Target, a bacterial N-acetylmuramoyl-L-alanine amidase: MNKITIHSSATPASMDIGAKHIRQWHMAKGWHDIGYHWVIQRDGTLEKGRSTTLPGAHVKGHNRDNIGICLIGGMNAQHQPENNFTPAQMHTLQTALLLLTEHHSLGQQDIYAHNELNPNTSCPSFNLKQWLSRTFY

Starting nanobody (VHH): EVQLVESGGGLVQPGGSLRLSCAASGGTIRGYWMGWFRQAPGKEREFVAAILPVTGITAYADSVKGRFTISADNSKNTAYLQMNSLKPEDTAVYYCAKFDGELKADWGQGTLVTVSS

Folding the sequences together gives this model.
Amino acid sequence: MNKITIHSSATPASMDIGAKHIRQWHMAKGWHDIGYHWVIQRDGTLEKGRSTTLPGAHVKGHNRDNIGICLIGGMNAQHQPENNFTPAQMHTLQTALLLLTEHHSLGQQDIYAHNELNPNTSCPSFNLKQWLSRTFY
Amino acid sequence: EVQLVESGGGLVQPGGSLRLSCAASGGTIRGYWMGWFRQAPGKEREFVAAILPVTGITAYADSVKGRFTISADNSKNTAYLQMNSLKPEDTAVYYCAKFDGELKADWGQGTLVTVSS
């Protein structure tokens, strides 16, 4: 694994879903499985998605050797992008990134927001680089 | 291109029932979430329920669980919201939405539900 990419589900904060819902959503599009490797629910629960031994389906042209992590939320009541992730979700993300970067010998420079790899999206609806700098020094 | 038309709103007494419909045209509901949102006077729009019509999987806001049921009829390209045990706090304009997480939602015009004696 050479990259970790952070996504949002682009769903309202009050829409309480997880990996099961996203798996069915992606399979309804014709995919074989959920496109993300990990999902972080609104309450901070970390769920396994697609096997990390397989390429994801979360960034066209960048799925090889790229771990996809999805935070549930990222949309406000007017269905516009918003950083509405819970403190529990952000704590889980920090812990997951510490473990994954250690396991795969990665640094902060290997962690990407979806919109850094695809400029046509506002995903994940928050400034990842700013968050990383405050969280990891 | 996609148009959503809500219907079935009205005045109903507390404890009553009402069924809302959302007919989609200009595009299939396959592969999309169909959802209901509501906006009470002076409040922000809030999520009520969603369904993925091709599979029947659903999600509900806690405030409506056990009272409301979302469903879809794929042959009619239509989503429904069955509202039972209605309370005055359910009074709102109810909006249908179609969304997939990568695109803007398509919204209907809304249908007014008033729960009052």

The site comprised a helical face of the target, including H21, Q24 and W25, and loops bearing P12, M15 and H79. The binder met it with all three CDRs and several framework aromatics. Numbering is sequential along each chain.

All structures and outcomes here were computed, not measured. Each mutant was built on and compared with the running best, initially the starting nanobody, and its edits were dropped unless stated otherwise.

## Mutant 1: I57->R + G101->S

Binder I57 (CDR2) lay against target K20, H21 and Q24, while G101 (CDR3) grazed target S9, A10 and W25. The pair was predicted to diminish binding sharply. No reliable pose emerged. Arginine may have been repelled by K20, but neither edit was tested alone.

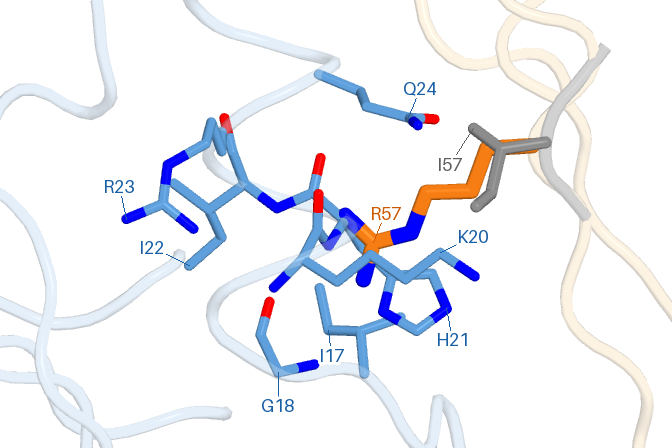
I57->R, overlaid on the earlier pose near target K20, H21 and Q24, with the old side chain gray, the new one orange and target residues blue. Throughout, dashed lines are the polar contacts of just the one model drawn; the text follows the consensus of the predictions, so the two can differ.

## Mutant 2: L52->H

In CDR2, binder L52 rested on target Q24 and W25. Histidine was predicted to be highly damaging. Its placement was uncertain, but a polar ring may substitute poorly for leucine against tryptophan.

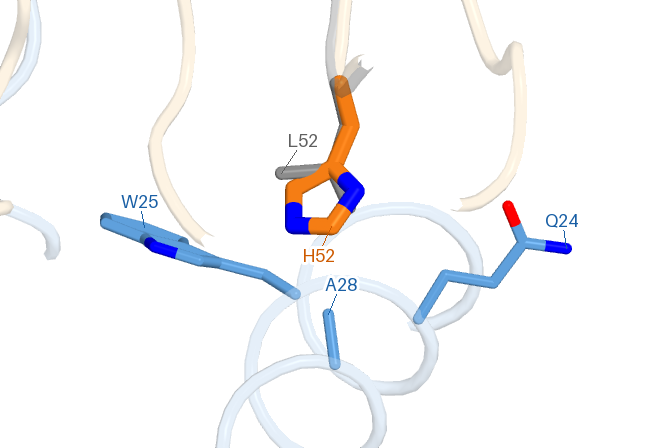
L52->H, overlaid on the earlier pose, with target Q24, W25 and A28.

## Mutant 3: R30->M + T55->V

Binder R30 (CDR1) had no consistent target partner, and T55 (CDR2) only brushed target Q24. Together the edits were predicted to diminish binding. Without a dependable pose, the loss could not be traced to either.

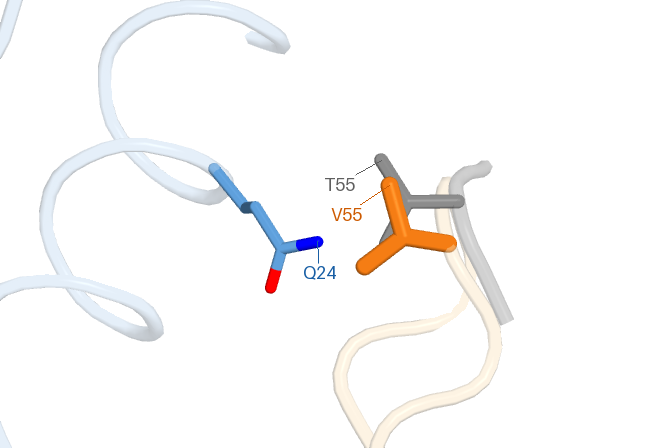
T55->V beside target Q24.

## Mutant 4: L103->F

Binder L103, in CDR3, made marginal contact with target H79. Phenylalanine was predicted to boost binding greatly, and this mutant became the running best. The ring lay against target A10, M75, P81, T121, S122 and C123, and binder A59 reached target M15. Burial of this partly nonpolar patch may have helped.

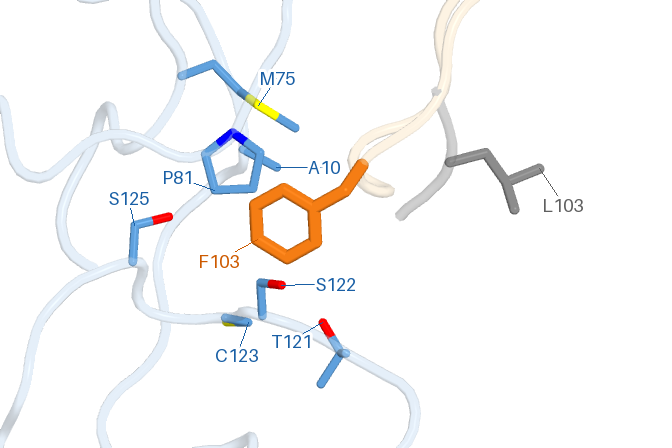
L103->F among target A10, M75, P81 and T121 to C123.

## Mutant 5: G101->D

Binder G101 had only skimmed target S9, A10 and W25. The edit was predicted to be damaging. Aspartate reached target K29, but binder V54 lost target A28, and binder A59 and F99 lost target M15. Adding a side chain may have displaced the loop.

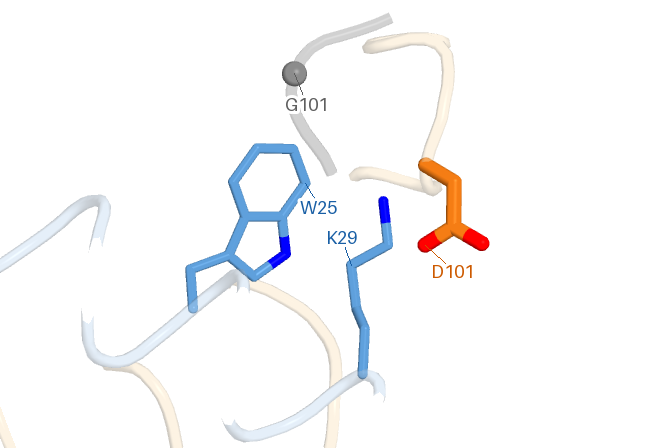
G101->D with target W25 and K29, the old binder overlaid on the new pose.

## Mutant 6: G101->N

The same lightly contacting glycine became asparagine. A steep fall in binding was predicted. N101 formed a backbone hydrogen bond to target H79, but contacts with target P12, M15 and A28 were lost elsewhere. Since charged and neutral replacements both fared poorly, glycine's small size or backbone freedom probably mattered.

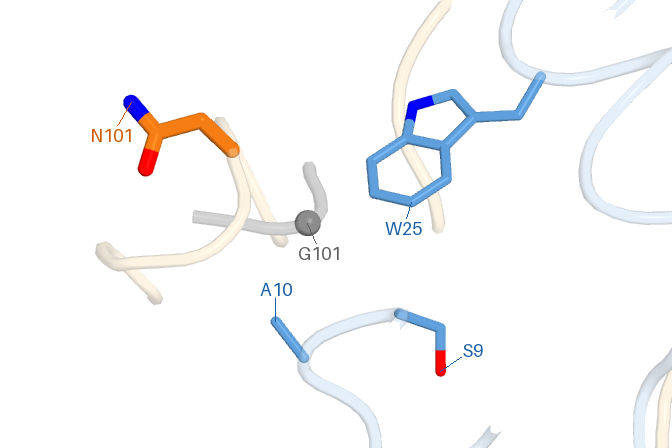
G101->N near target S9, A10 and W25.

## Mutant 7: L52->Y

Binder L52 now touched target A28 as well as Q24 and W25. Tyrosine was predicted to diminish binding severely. The complex could not be modelled with confidence; the ring may have been too bulky to sit against the helix.

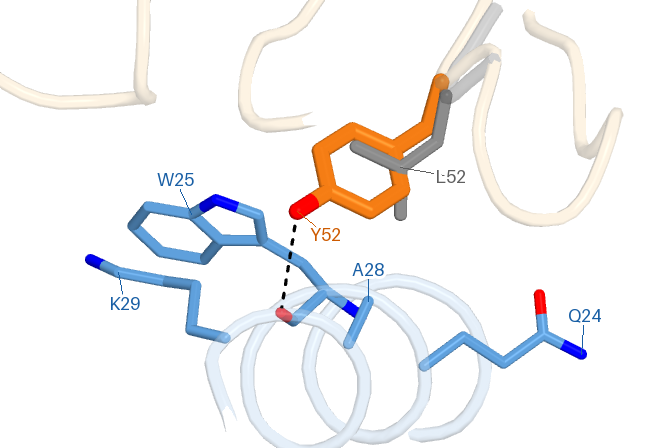
L52->Y beside target Q24, W25, A28 and K29.

## Mutant 8: F99->M

Binder F99 (CDR3) bridged target M15 and H79. Methionine was predicted to be damaging. It made only glancing contact with target M75 and H79, suggesting that a flexible chain filled this space less well than a flat ring.

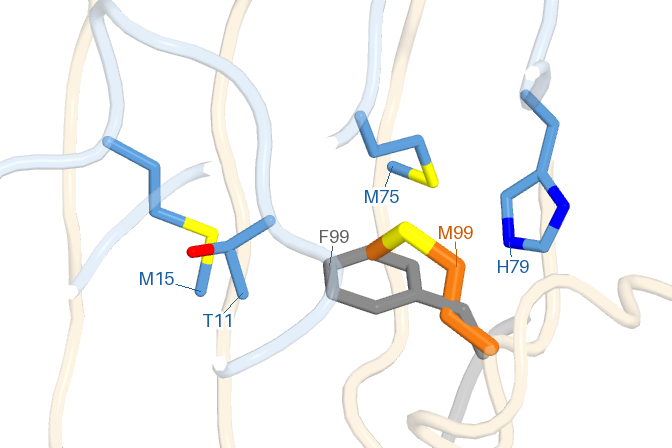
F99->M among target T11, M15, M75 and H79.

## Mutant 9: L52->N

This edit replaced the binder leucine covering target Q24, W25 and A28 with an amide of similar size. It was predicted to be very damaging. N52 scarcely reached W25 and A28, so the hydrophobic packing was probably what had been sacrificed.

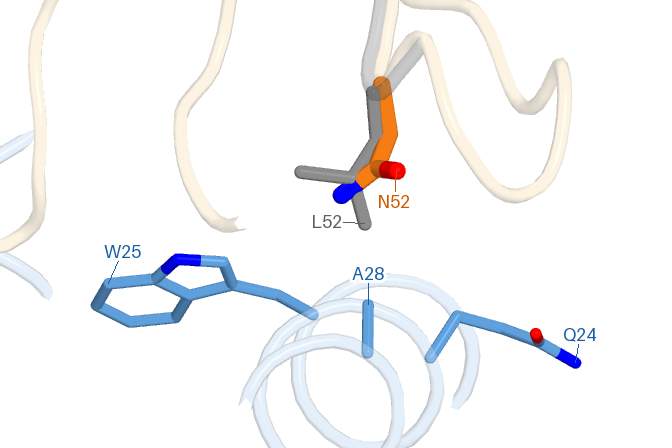
L52->N facing target Q24, W25 and A28.

## Mutant 10: A50->W

Binder A50 (CDR2) sat against target M15. Tryptophan was predicted to diminish binding substantially. It touched target P12, M15 and M75, but binder W33, F37 and F47 lost target H21, P12 and S14, respectively. The large ring apparently pushed its neighbours out of place.

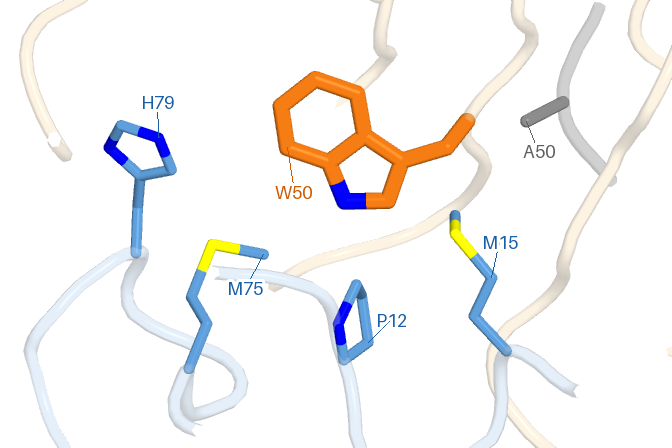
A50->W among target P12, M15, M75 and H79.

## Mutant 11: D100->W

Binder D100 (CDR3) was in faint contact with target W25 and K29. The edit was predicted to be advantageous and joined F103 in the running best. W100 itself found no stable partner, so its contacts did not explain the gain. The effect may have been indirect, as binder T55 and the T58 backbone gained hydrogen bonds to target Q24 and H21, respectively.

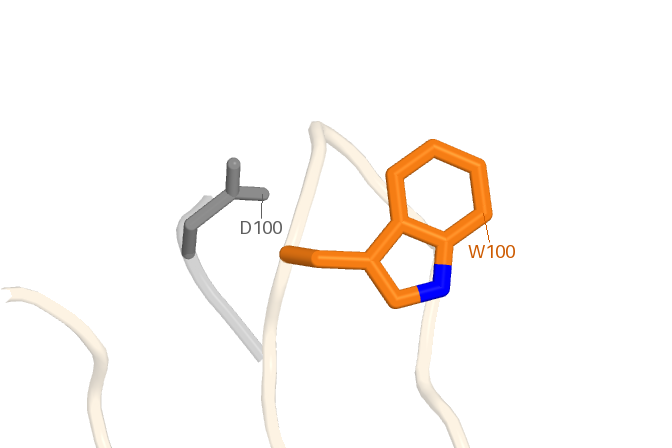
D100->W, the old binder overlaid on the new pose, with no target residue close enough to draw.

## Mutant 12: F99->W

At this stage binder F99 leaned on target H79. Tryptophan was predicted to be tolerated, with no clear gain, and was not kept. It spanned target M15 and H79, consistent with either aromatic ring suiting the position.

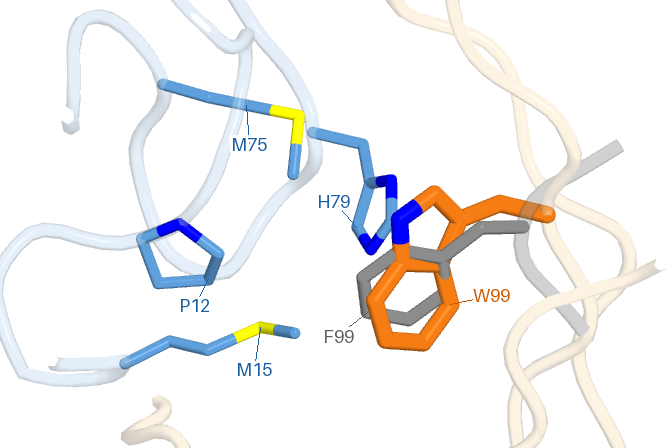
F99->W among target P12, M15, M75 and H79.

## Mutant 13: W100->D + F103->A

Binder W100 lacked a lasting contact, whereas F103 covered target A10, M75, Q80, P81, S122 and C123. The combination was predicted to boost binding and became the running best. D100 hydrogen-bonded to target W25 and formed a salt bridge with target K29. The backbones of binder G101 and A103 hydrogen-bonded to target H79, and binder E102 settled against target M75.

This design differed from the lower-ranked mutant 4 only at position 103, so alanine was favored there over phenylalanine. The smaller residue may have let CDR3 seat more closely. Phenylalanine's earlier gain might therefore have owed something to removing leucine.

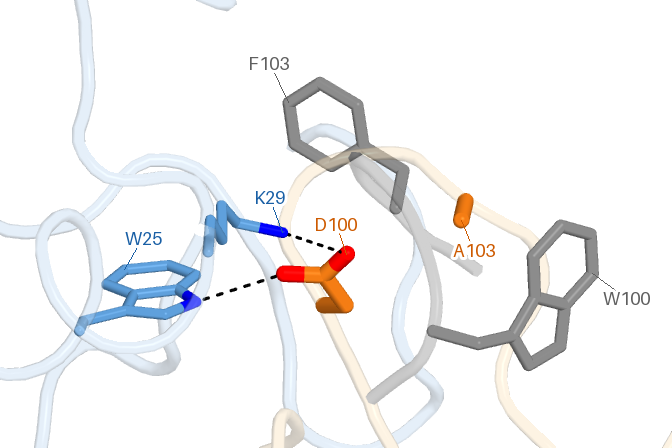
W100->D + F103->A with target W25 and K29, the old binder overlaid on the new pose.

## Mutant 14: L52->V

Binder L52 again contacted target Q24 and W25. Valine was predicted to diminish binding markedly. It retained only W25, and hydrogen bonds from binder T55 to target Q24 and binder D100 to target W25 disappeared. Hydrophobicity alone seemed insufficient without leucine's reach and shape.

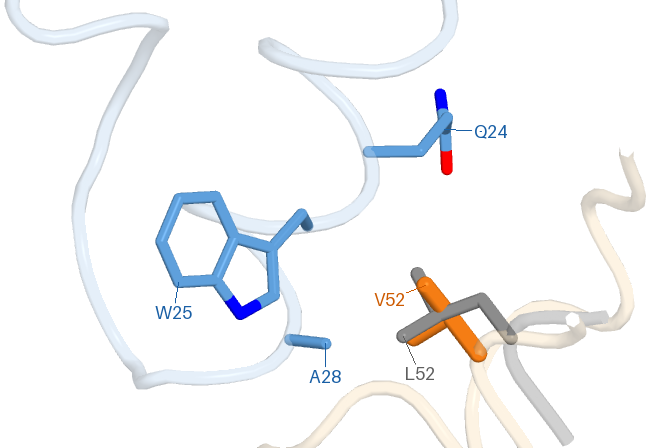
L52->V against target Q24, W25 and A28.

## Mutant 15: D100->A

Binder D100 held a hydrogen bond to target W25 and a salt bridge to target K29. Alanine was predicted to leave binding essentially unchanged and was not adopted. It rested on W25, and the binder G31 backbone gained a hydrogen bond to that residue. The salt bridge thus appeared dispensable.

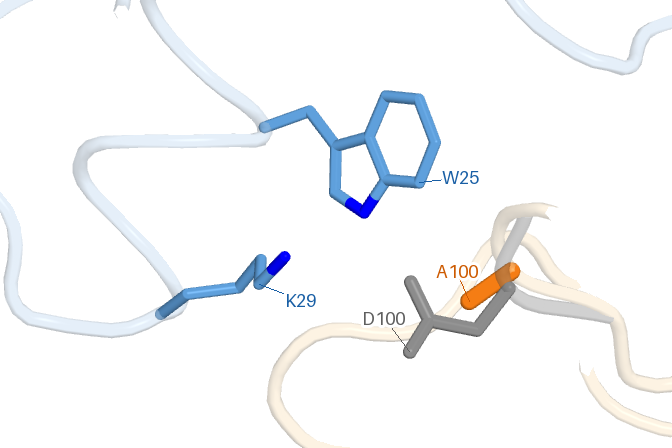
D100->A near target W25 and K29.

## Mutant 16: V54->I

Binder V54 (CDR2) abutted target A28. Isoleucine was predicted to be tolerated, without benefit, so valine stayed. I54 merely grazed A28, and its extra carbon seemingly found nothing useful to cover.

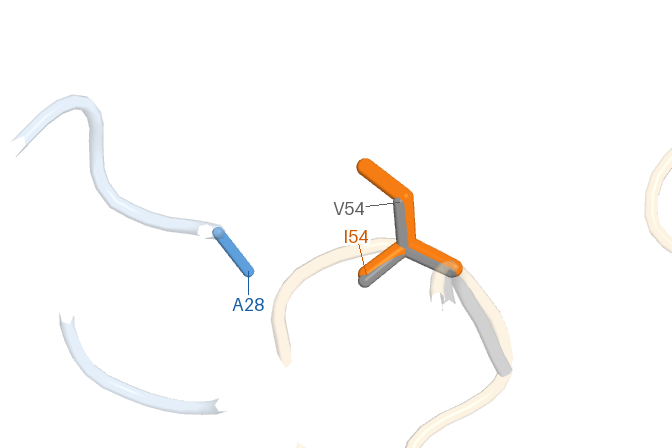
V54->I beside target A28.

## Final design and target preferences

Mutant 13 was the overall best: EVQLVESGGGLVQPGGSLRLSCAASGGTIRGYWMGWFRQAPGKEREFVAAILPVTGITAYADSVKGRFTISADNSKNTAYLQMNSLKPEDTAVYYCAKFDGEAKADWGQGTLVTVSS

Its only net edit was L103->A, yet it was predicted to bind far better than the start, with a confidently modelled interface.

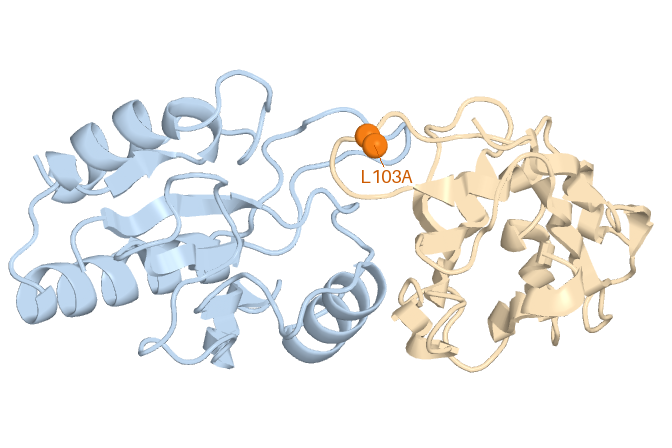
The final complex, with the target pale blue, the binder pale orange and the side chain differing from the start as orange spheres.

The predictions favored a close, largely nonpolar fit. On the target helix, Q24 and W25 were best served by leucine at binder position 52; aromatic, polar and shorter replacements were all disfavored. Binder I57 and V54 flanked it, and T55 hydrogen-bonded to target Q24. Binder W33, F37 and F47, never varied, packed around target P12 and M15, where position 50 favored alanine over tryptophan.

In CDR3, the predictions favored an aromatic at 99, glycine at 101 and alanine at 103, an arrangement that offered backbone hydrogen bonds to target H79 and placed binder E102 against target M75 and T121 to C123. Position 100 was permissive. The main things to avoid were replacing L52, adding bulk at 50, removing the ring at 99 and introducing a polar side chain at 101.